User: The target is BioD from Methylacidiphilum, an ATP-dependent dethiobiotin synthetase, and the starting design is a 72-residue minibinder.

Target: MTVFITGTDTGVGKTAFSYELVKYWRTKGYDAIGLKPISTGGREDAIKLWEASDRRTSLDNLNPFYFPEPMAPAIAAELEGKFIHLMDVQKAIVHMVGSFSHVAIEGIGGWLTPLSRKWLLRDLVQILHCPVVIVAHTRLGYLNHTFLTIENILAADISIKGLILNQYASLGVVPMAIELIETRYNIPIALIDDFGKSPFRCPQWLEDAASNSL

Starting binder: MKKSGLSKEEREVVEKEIDIVDEKGTKLFRFVMEYLQNNRNNKEKVKKALKLYDEISDILSKERKELEKLLE

Structure prediction before any mutation:
Amino acid sequence: MTVFITGTDTGVGKTAFSYELVKYWRTKGYDAIGLKPISTGGREDAIKLWEASDRRTSLDNLNPFYFPEPMAPAIAAELEGKFIHLMDVQKAIVHMVGSFSHVAIEGIGGWLTPLSRKWLLRDLVQILHCPVVIVAHTRLGYLNHTFLTIENILAADISIKGLILNQYASLGVVPMAIELIETRYNIPIALIDDFGKSPFRCPQWLEDAASNSL
Amino acid sequence: MKKSGLSKEEREVVEKEIDIVDEKGTKLFRFVMEYLQNNRNNKEKVKKALKLYDEISDILSKERKELEKLLE
Repeated sequence: MTVFITGTDTGVGKTAFSYELVKYWRTKGYDAIGLKPISTGGREDAIKLWEASDRRTSLDNLNPFYFPEPMAPAIAAELEGKFIHLMDVQKAIVHMVGSFSHVAIEGIGGWLTPLSRKWLLRDLVQILHCPVVIVAHTRLGYLNHTFLTIENILAADISIKGLILNQYASLGVVPMAIELIETRYNIPIALIDDFGKSPFRCPQWLEDAASNSL
Repeated sequence: MKKSGLSKEEREVVEKEIDIVDEKGTKLFRFVMEYLQNNRNNKEKVKKALKLYDEISDILSKERKELEKLLE
């Protein structure tokens, strides 16, 4: 199984979710890995995924494109006199998918983050042909960001596996927000507290219910 | 005399050639990704597919780099 983890914005809980999903898969006996192909301004997310993966490969293998400048990858790469070549990203992904049974690929920033002068993150995901999990933080304005993200993904003919609403307990009106989303879209929704108060409960729509029961 | 710069039209031709190389890389990637999904449990087929991917992608990467030099 390969899934792409995107967010409605930076700082919405993509890494917290990706960490728990990879740990869950490994607890189930799968040879699973979390992949952060591109990061800027720090390697914290990649290091967390590396830990969740039980360090089954090197940090550089799961995070091959790191830029210290805390900017969009297209800009950070140019400031460092470098370029993100799409074929090199594709090569890193294909090797991880070939080496591991379950791969969670974590995006950078939001859905339309520019990777180069030509490519957005969306364009890489279109090439992958894998389903997308959207992570949203339930802070003021998140419905607009969520709708923009869903609309753009669907317009690109990309499959949405489901939506994660992070920090749902901080908003007393989350049930109304779920109803608004469900009225417009037929996508599964899971509510997760990113503070990790209890064991991770993998959303049922991420369980391989139709596959072999090993 | 023409070693220092390309015209706008010449740059557009080179950029279109780079696009063709990237499209070939994308087609290769999609083919191999689908093959891996269908053959995941066969380690020999996976190893051969990744080796073939690397050989072809290295050729395409070299071609791309040569084209990029024309834009410098």

What is the site like?

Expert: It centers on a target helix bearing M87, Q90, K91, V94, H95 and G98, with I127, L128 and H129 alongside. Two binder helices lie against it. Structures and outcomes here are all computed by a prediction model, with nothing measured in a lab.

User: Take the start as our reference, the best design so far. The first mutant has V to K at position 46, L to H at 50 and Y to D at 53. V46 touches target G98, L50 touches V94, H95 and G98, and Y53 lies against V94 and K91, hydrogen bonding to the K91 backbone.

Expert: It scores far below the reference. K46 and H50 find hydrogen bonds, but H50 leaves target V94 and D53 loses K91. New polar contacts probably cannot replace the hydrophobic cover around V94.

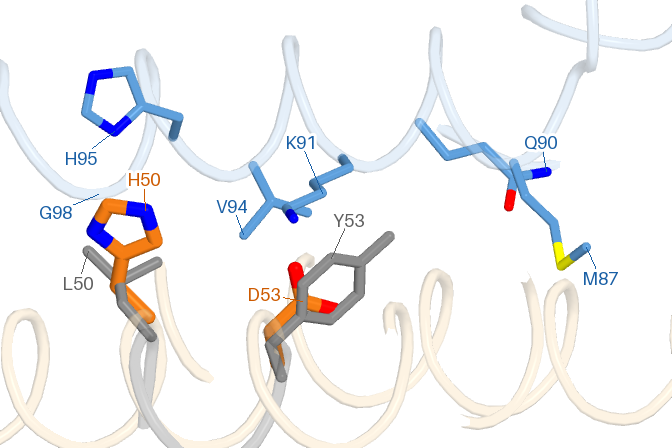
L to H at 50 and Y to D at 53 near target K91, V94 and H95, with old side chains gray, new ones orange and target residues blue. Throughout, dashed lines are the polar contacts of just the one model drawn; only those that persist from model to model count as bonds in the text.

User: What about G to A at position 25, R to S at 30 and V to Q at 46? G25 grazes target M87 and Q90, R30 hydrogen bonds to H129, and V46 touches G98.

Expert: This is a better predicted binder and becomes the reference. A25 rests on target M87, S30 bonds to H129 through both side chain and backbone, and Q46 only brushes G98. Binder M33 also gains target I93 and L128. The first helix may sit more snugly, though no substitution can be credited alone.

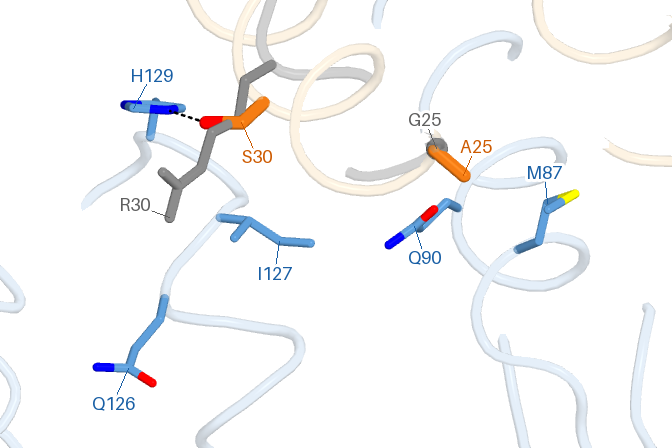
R to S at 30 and G to A at 25, with target M87, Q90 and H129.

User: Next come V to Q at position 21, A to V at 25 and L to F at 60. A25 contacts target M87, which V21 and L60 only skim.

Expert: The mutant is expected to be a weaker binder. V25 keeps target M87, F60 still skims it, and Q21 has no lasting contact. These small differences do not explain the drop.

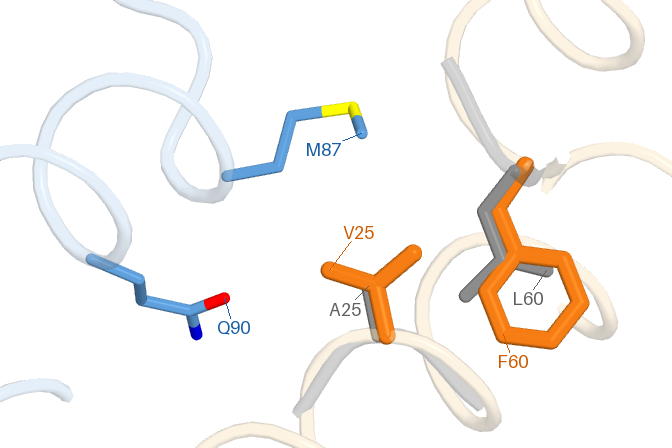
A to V at 25 and L to F at 60, with target M87 and Q90.

User: And E to K at position 34 with L to F at 36? E34 lies against target H129, and L36 against G98.

Expert: It scores level with the reference, which stays. K34 keeps target H129, and F36 spreads over V94, V97 and G98. Binder V32 and L50 each give up some contact, so the ring may merely redistribute the packing.

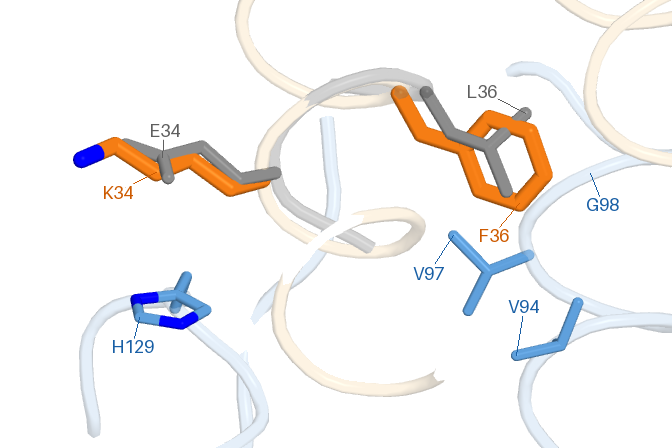
L to F at 36 and E to K at 34, with target V94, V97, G98 and H129.

User: Consider F to L at position 29, V to K at 32 and L to F at 50. F29 nestles among target Q90, I93, V94, I127 and L128. V32 and L50 both meet V94, and L50 also G98.

Expert: This is a far poorer predicted binder, and the model cannot place it reliably. With no contacts to read, I can only infer that shrinking F29, adding charge beside target V94 and enlarging position 50 together disrupt the hydrophobic center.

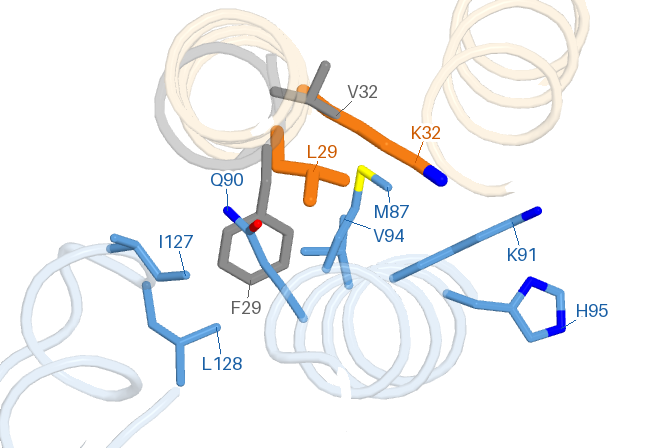
F to L at 29 and V to K at 32, with target Q90, V94, I127 and L128.

User: How about L to M at position 50 with Y to D at 53? L50 covers target V94 and G98, while Y53 has V94 and K91, including its backbone.

Expert: The pair is predicted to weaken binding. M50 touches target H95 and G98 but not V94, and D53 keeps only V94. A short, charged side chain seems a poor replacement for a ring lying along the nonpolar stem of K91.

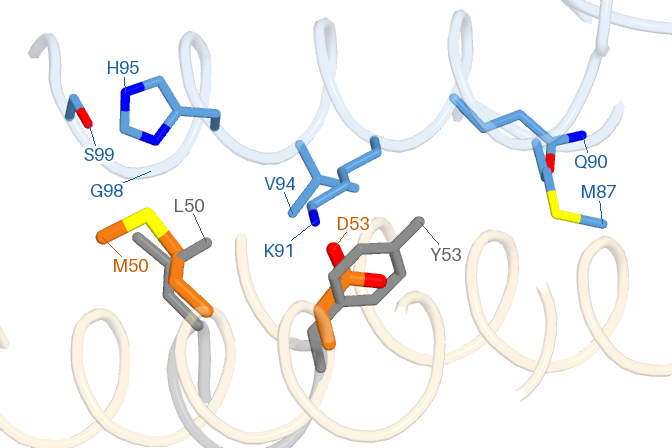
L to M at 50 and Y to D at 53, with target K91, V94, H95 and G98.

User: Then R to G at position 40 and L to V at 60? In the binder's loop, R40 touches target M1 and forms a salt bridge with D208. L60 skims M87.

Expert: The mutant scores far below the reference. V60 settles against target M87, but G40 holds nothing, and binder V32 loses target V94. Removing the loop's side chain may cost both contact and rigidity, since glycine is so flexible.

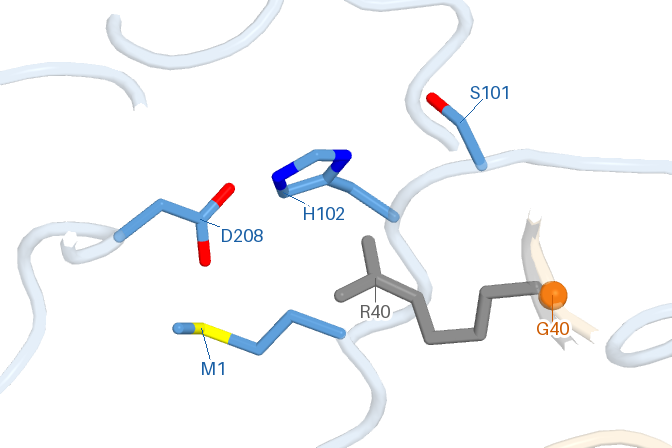
R to G at 40, with target M1 and D208.

User: What of Q to R at position 37, Y to F at 53 and E to D at 68? Q37 hydrogen bonds to the backbone of target L128 and H129, Y53 bonds to that of K91, and E68 grazes H85.

Expert: It is a poorer predicted binder. R37 keeps only the target H129 bond, and D68 still grazes H85. F53 lies against K91 and V94 but has no hydroxyl to bond with. Binder S30 and R64 lose their bonds too, so a thinner polar network is the likely cause.

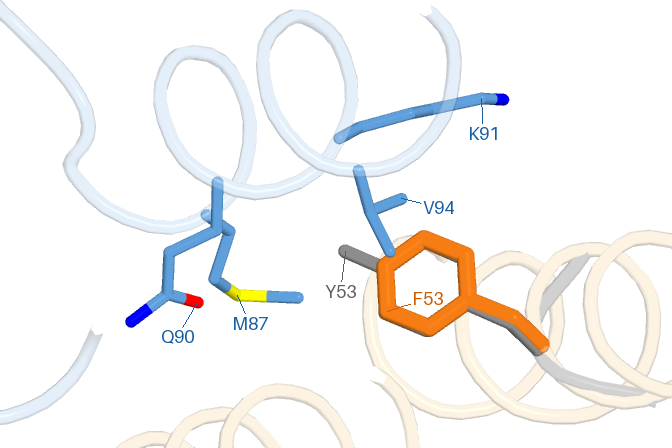
Y to F at 53, with target K91 and V94.

User: Take A to P at position 25, D to N at 54 and S to G at 61. A25 contacts target M87, D54 hydrogen bonds to H95, and S61 brushes M87.

Expert: Predicted binding is about unchanged, so the reference stays. P25 keeps target M87 and G61 still brushes it, while N54 loses H95. New contacts from binder D22 to target H85 and L86 may offset this and other lost hydrogen bonds.

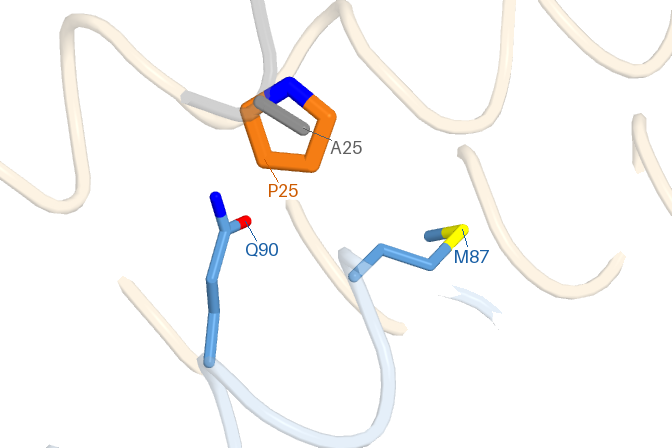
A to P at 25, with target M87 and Q90.

User: And L to R at position 36 with S to V at 61? L36 sits against target G98, and S61 at the edge of M87.

Expert: This mutant is expected to be a much weaker binder. R36 shifts to target V97 and V61 meets M87, but binder V32, M33 and Q37 all lose contacts. A charge on this nonpolar patch plausibly unsettles the first helix.

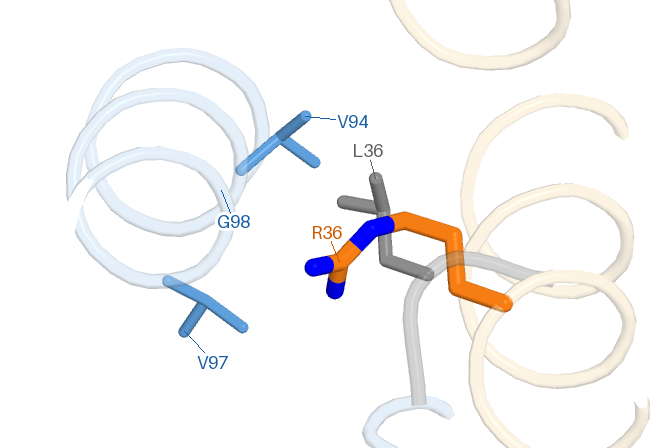
L to R at 36, with target V94, V97 and G98.

User: What about T to L at position 26 with S to G at 61? T26 hydrogen bonds to target Q90 and touches I127, and S61 brushes M87.

Expert: It scores below the reference. L26 trades both partners for target W119, while G61 still brushes M87. G61 also appears in a mutant that scores level, so suspicion falls on leucine, which cannot hydrogen bond to Q90.

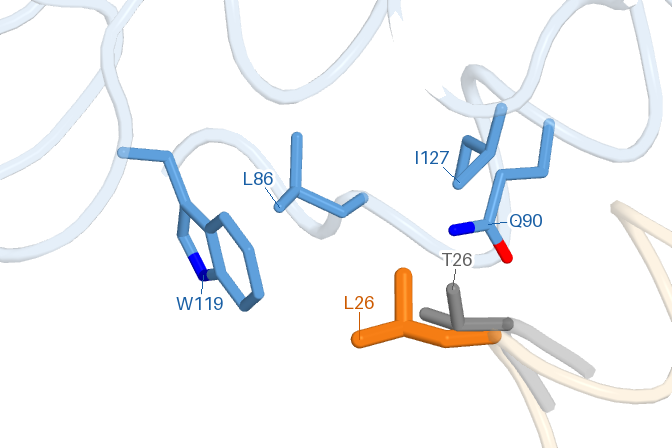
T to L at 26, with target Q90, W119 and I127.

User: Now V to M at position 32 and L to S at 36. V32 touches target V94, and L36 touches G98.

Expert: These are predicted to weaken binding. M32 keeps target V94, but S36 hardly reaches V97 or G98. Glycine leaves an open spot on the target helix, and serine is probably too small and polar to cover it.

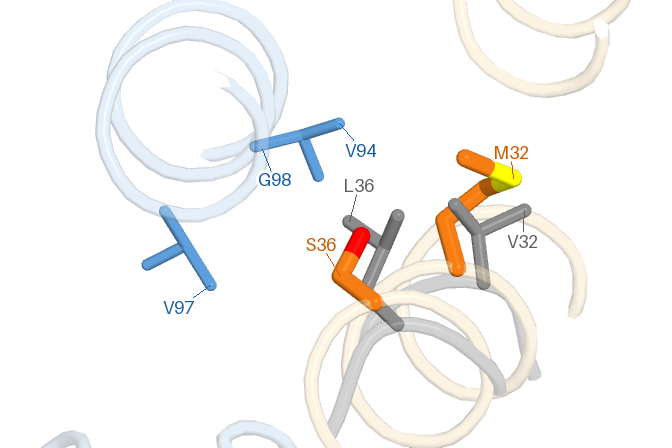
L to S at 36 and V to M at 32, with target V94, V97 and G98.

User: How about R to H at position 40 and R to Q at 64? R40 has target M1 and D208, and R64 hydrogen bonds to H85.

Expert: It scores about even, and the reference stays. H40 moves to target L214, and Q64 only grazes H85 and M87, while binder E68 picks up a bond to H85. The D208 salt bridge thus looks dispensable, perhaps as long as the loop keeps some contact.

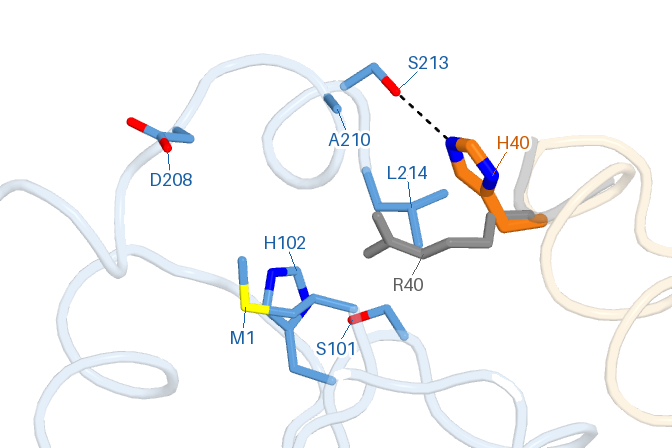
R to H at 40, with target M1, D208 and L214.

User: And I to P at position 59 with S to R at 61? I59 has no stable target contact, and S61 brushes target M87.

Expert: The mutant is expected to be a stronger binder and becomes the reference. R61 forms a salt bridge with target D88 and lies against K91, despite their like charges. P59 stays clear of the target. The salt bridge is the likelier reason, though an effect of proline on the helix cannot be excluded.

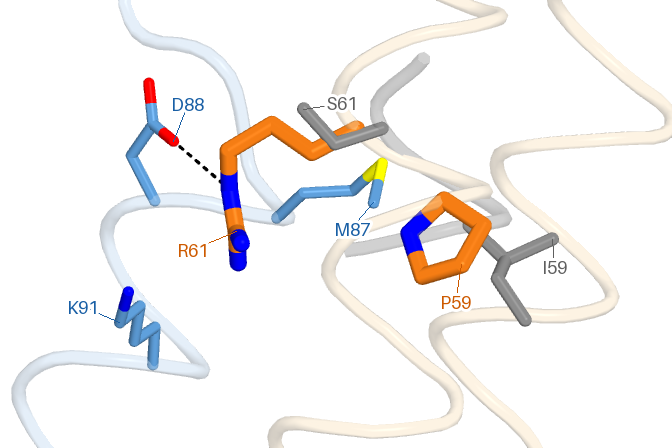
S to R at 61 and I to P at 59, with target M87, D88 and K91.

User: What about Q to V at position 46 and L to E at 60? Q46 lightly touches target G98, as L60 does M87.

Expert: This is a poorer predicted binder. V46 regains target G98, and E60 still skims M87. Binder R40 gains hydrogen bonds, but T26 loses target Q90 and V32 loses V94. Gains at the rim may not repay losses at the center.

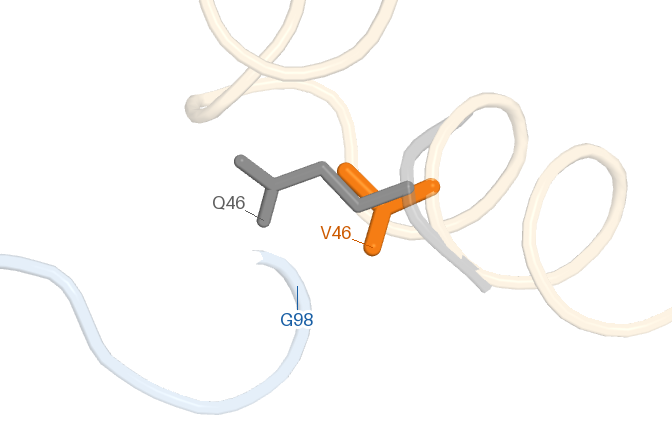
Q to V at 46, with target G98.

User: Then T to N at position 26 and L to V at 50? T26 bonds to target Q90 and touches I127, while L50 meets V94, H95 and G98.

Expert: The pair is predicted to strengthen binding and becomes the reference. N26 keeps both partners, and V50 keeps target V94 and H95. Binder D22 gains a salt bridge with target K118, and F29 reaches L124. A subtle reseating may explain it, but the substitutions are not tested separately.

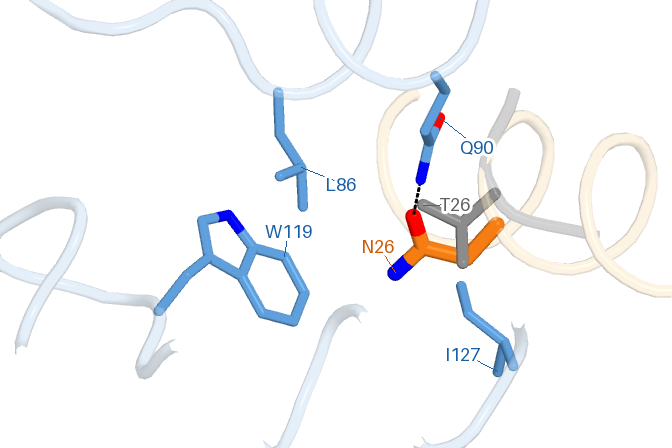
T to N at 26, with target Q90, W119 and I127.

User: Which design is best overall?

Expert: That last mutant, which scores far above the start and has a confidently predicted interface. It carries A25, N26, S30, Q46, V50, P59 and R61.

Final binder: MKKSGLSKEEREVVEKEIDIVDEKANKLFSFVMEYLQNNRNNKEKQKKAVKLYDEISDPLRKERKELEKLLE

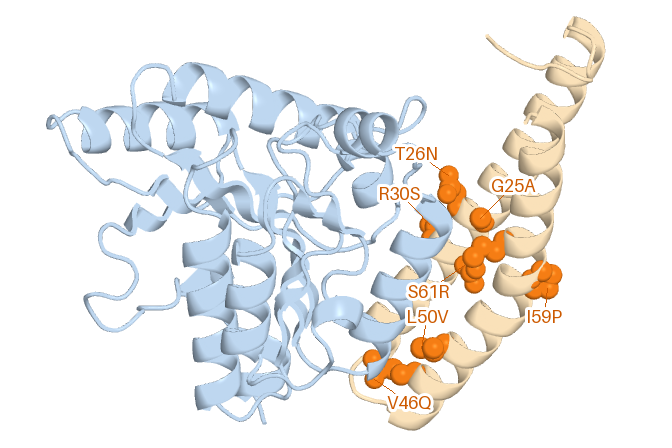
The final complex, with the target pale blue, the binder pale orange and side chains that differ from the start as orange spheres.

User: So what does this target want?

Expert: The predictions favor hydrophobic cover around target V94, from binder F29, V32, M33 and V50, with leucine or phenylalanine at 36 over V97 and G98. Position 53 favors tyrosine, which offers target K91 both a ring and a hydroxyl.

Around that center, they favor alanine at 25 for target M87, a small polar residue at 26 for Q90, and S30 and Q37 for H129. Binder D19 and D22 pair with target K118, D58 with K91, and R61 with D88.

They disfavor charge at 32, 36 or 53, serine at 36, glycine at 40, and losing the central ring of F29. Since the substitutions come in groups, each of these preferences is an inference.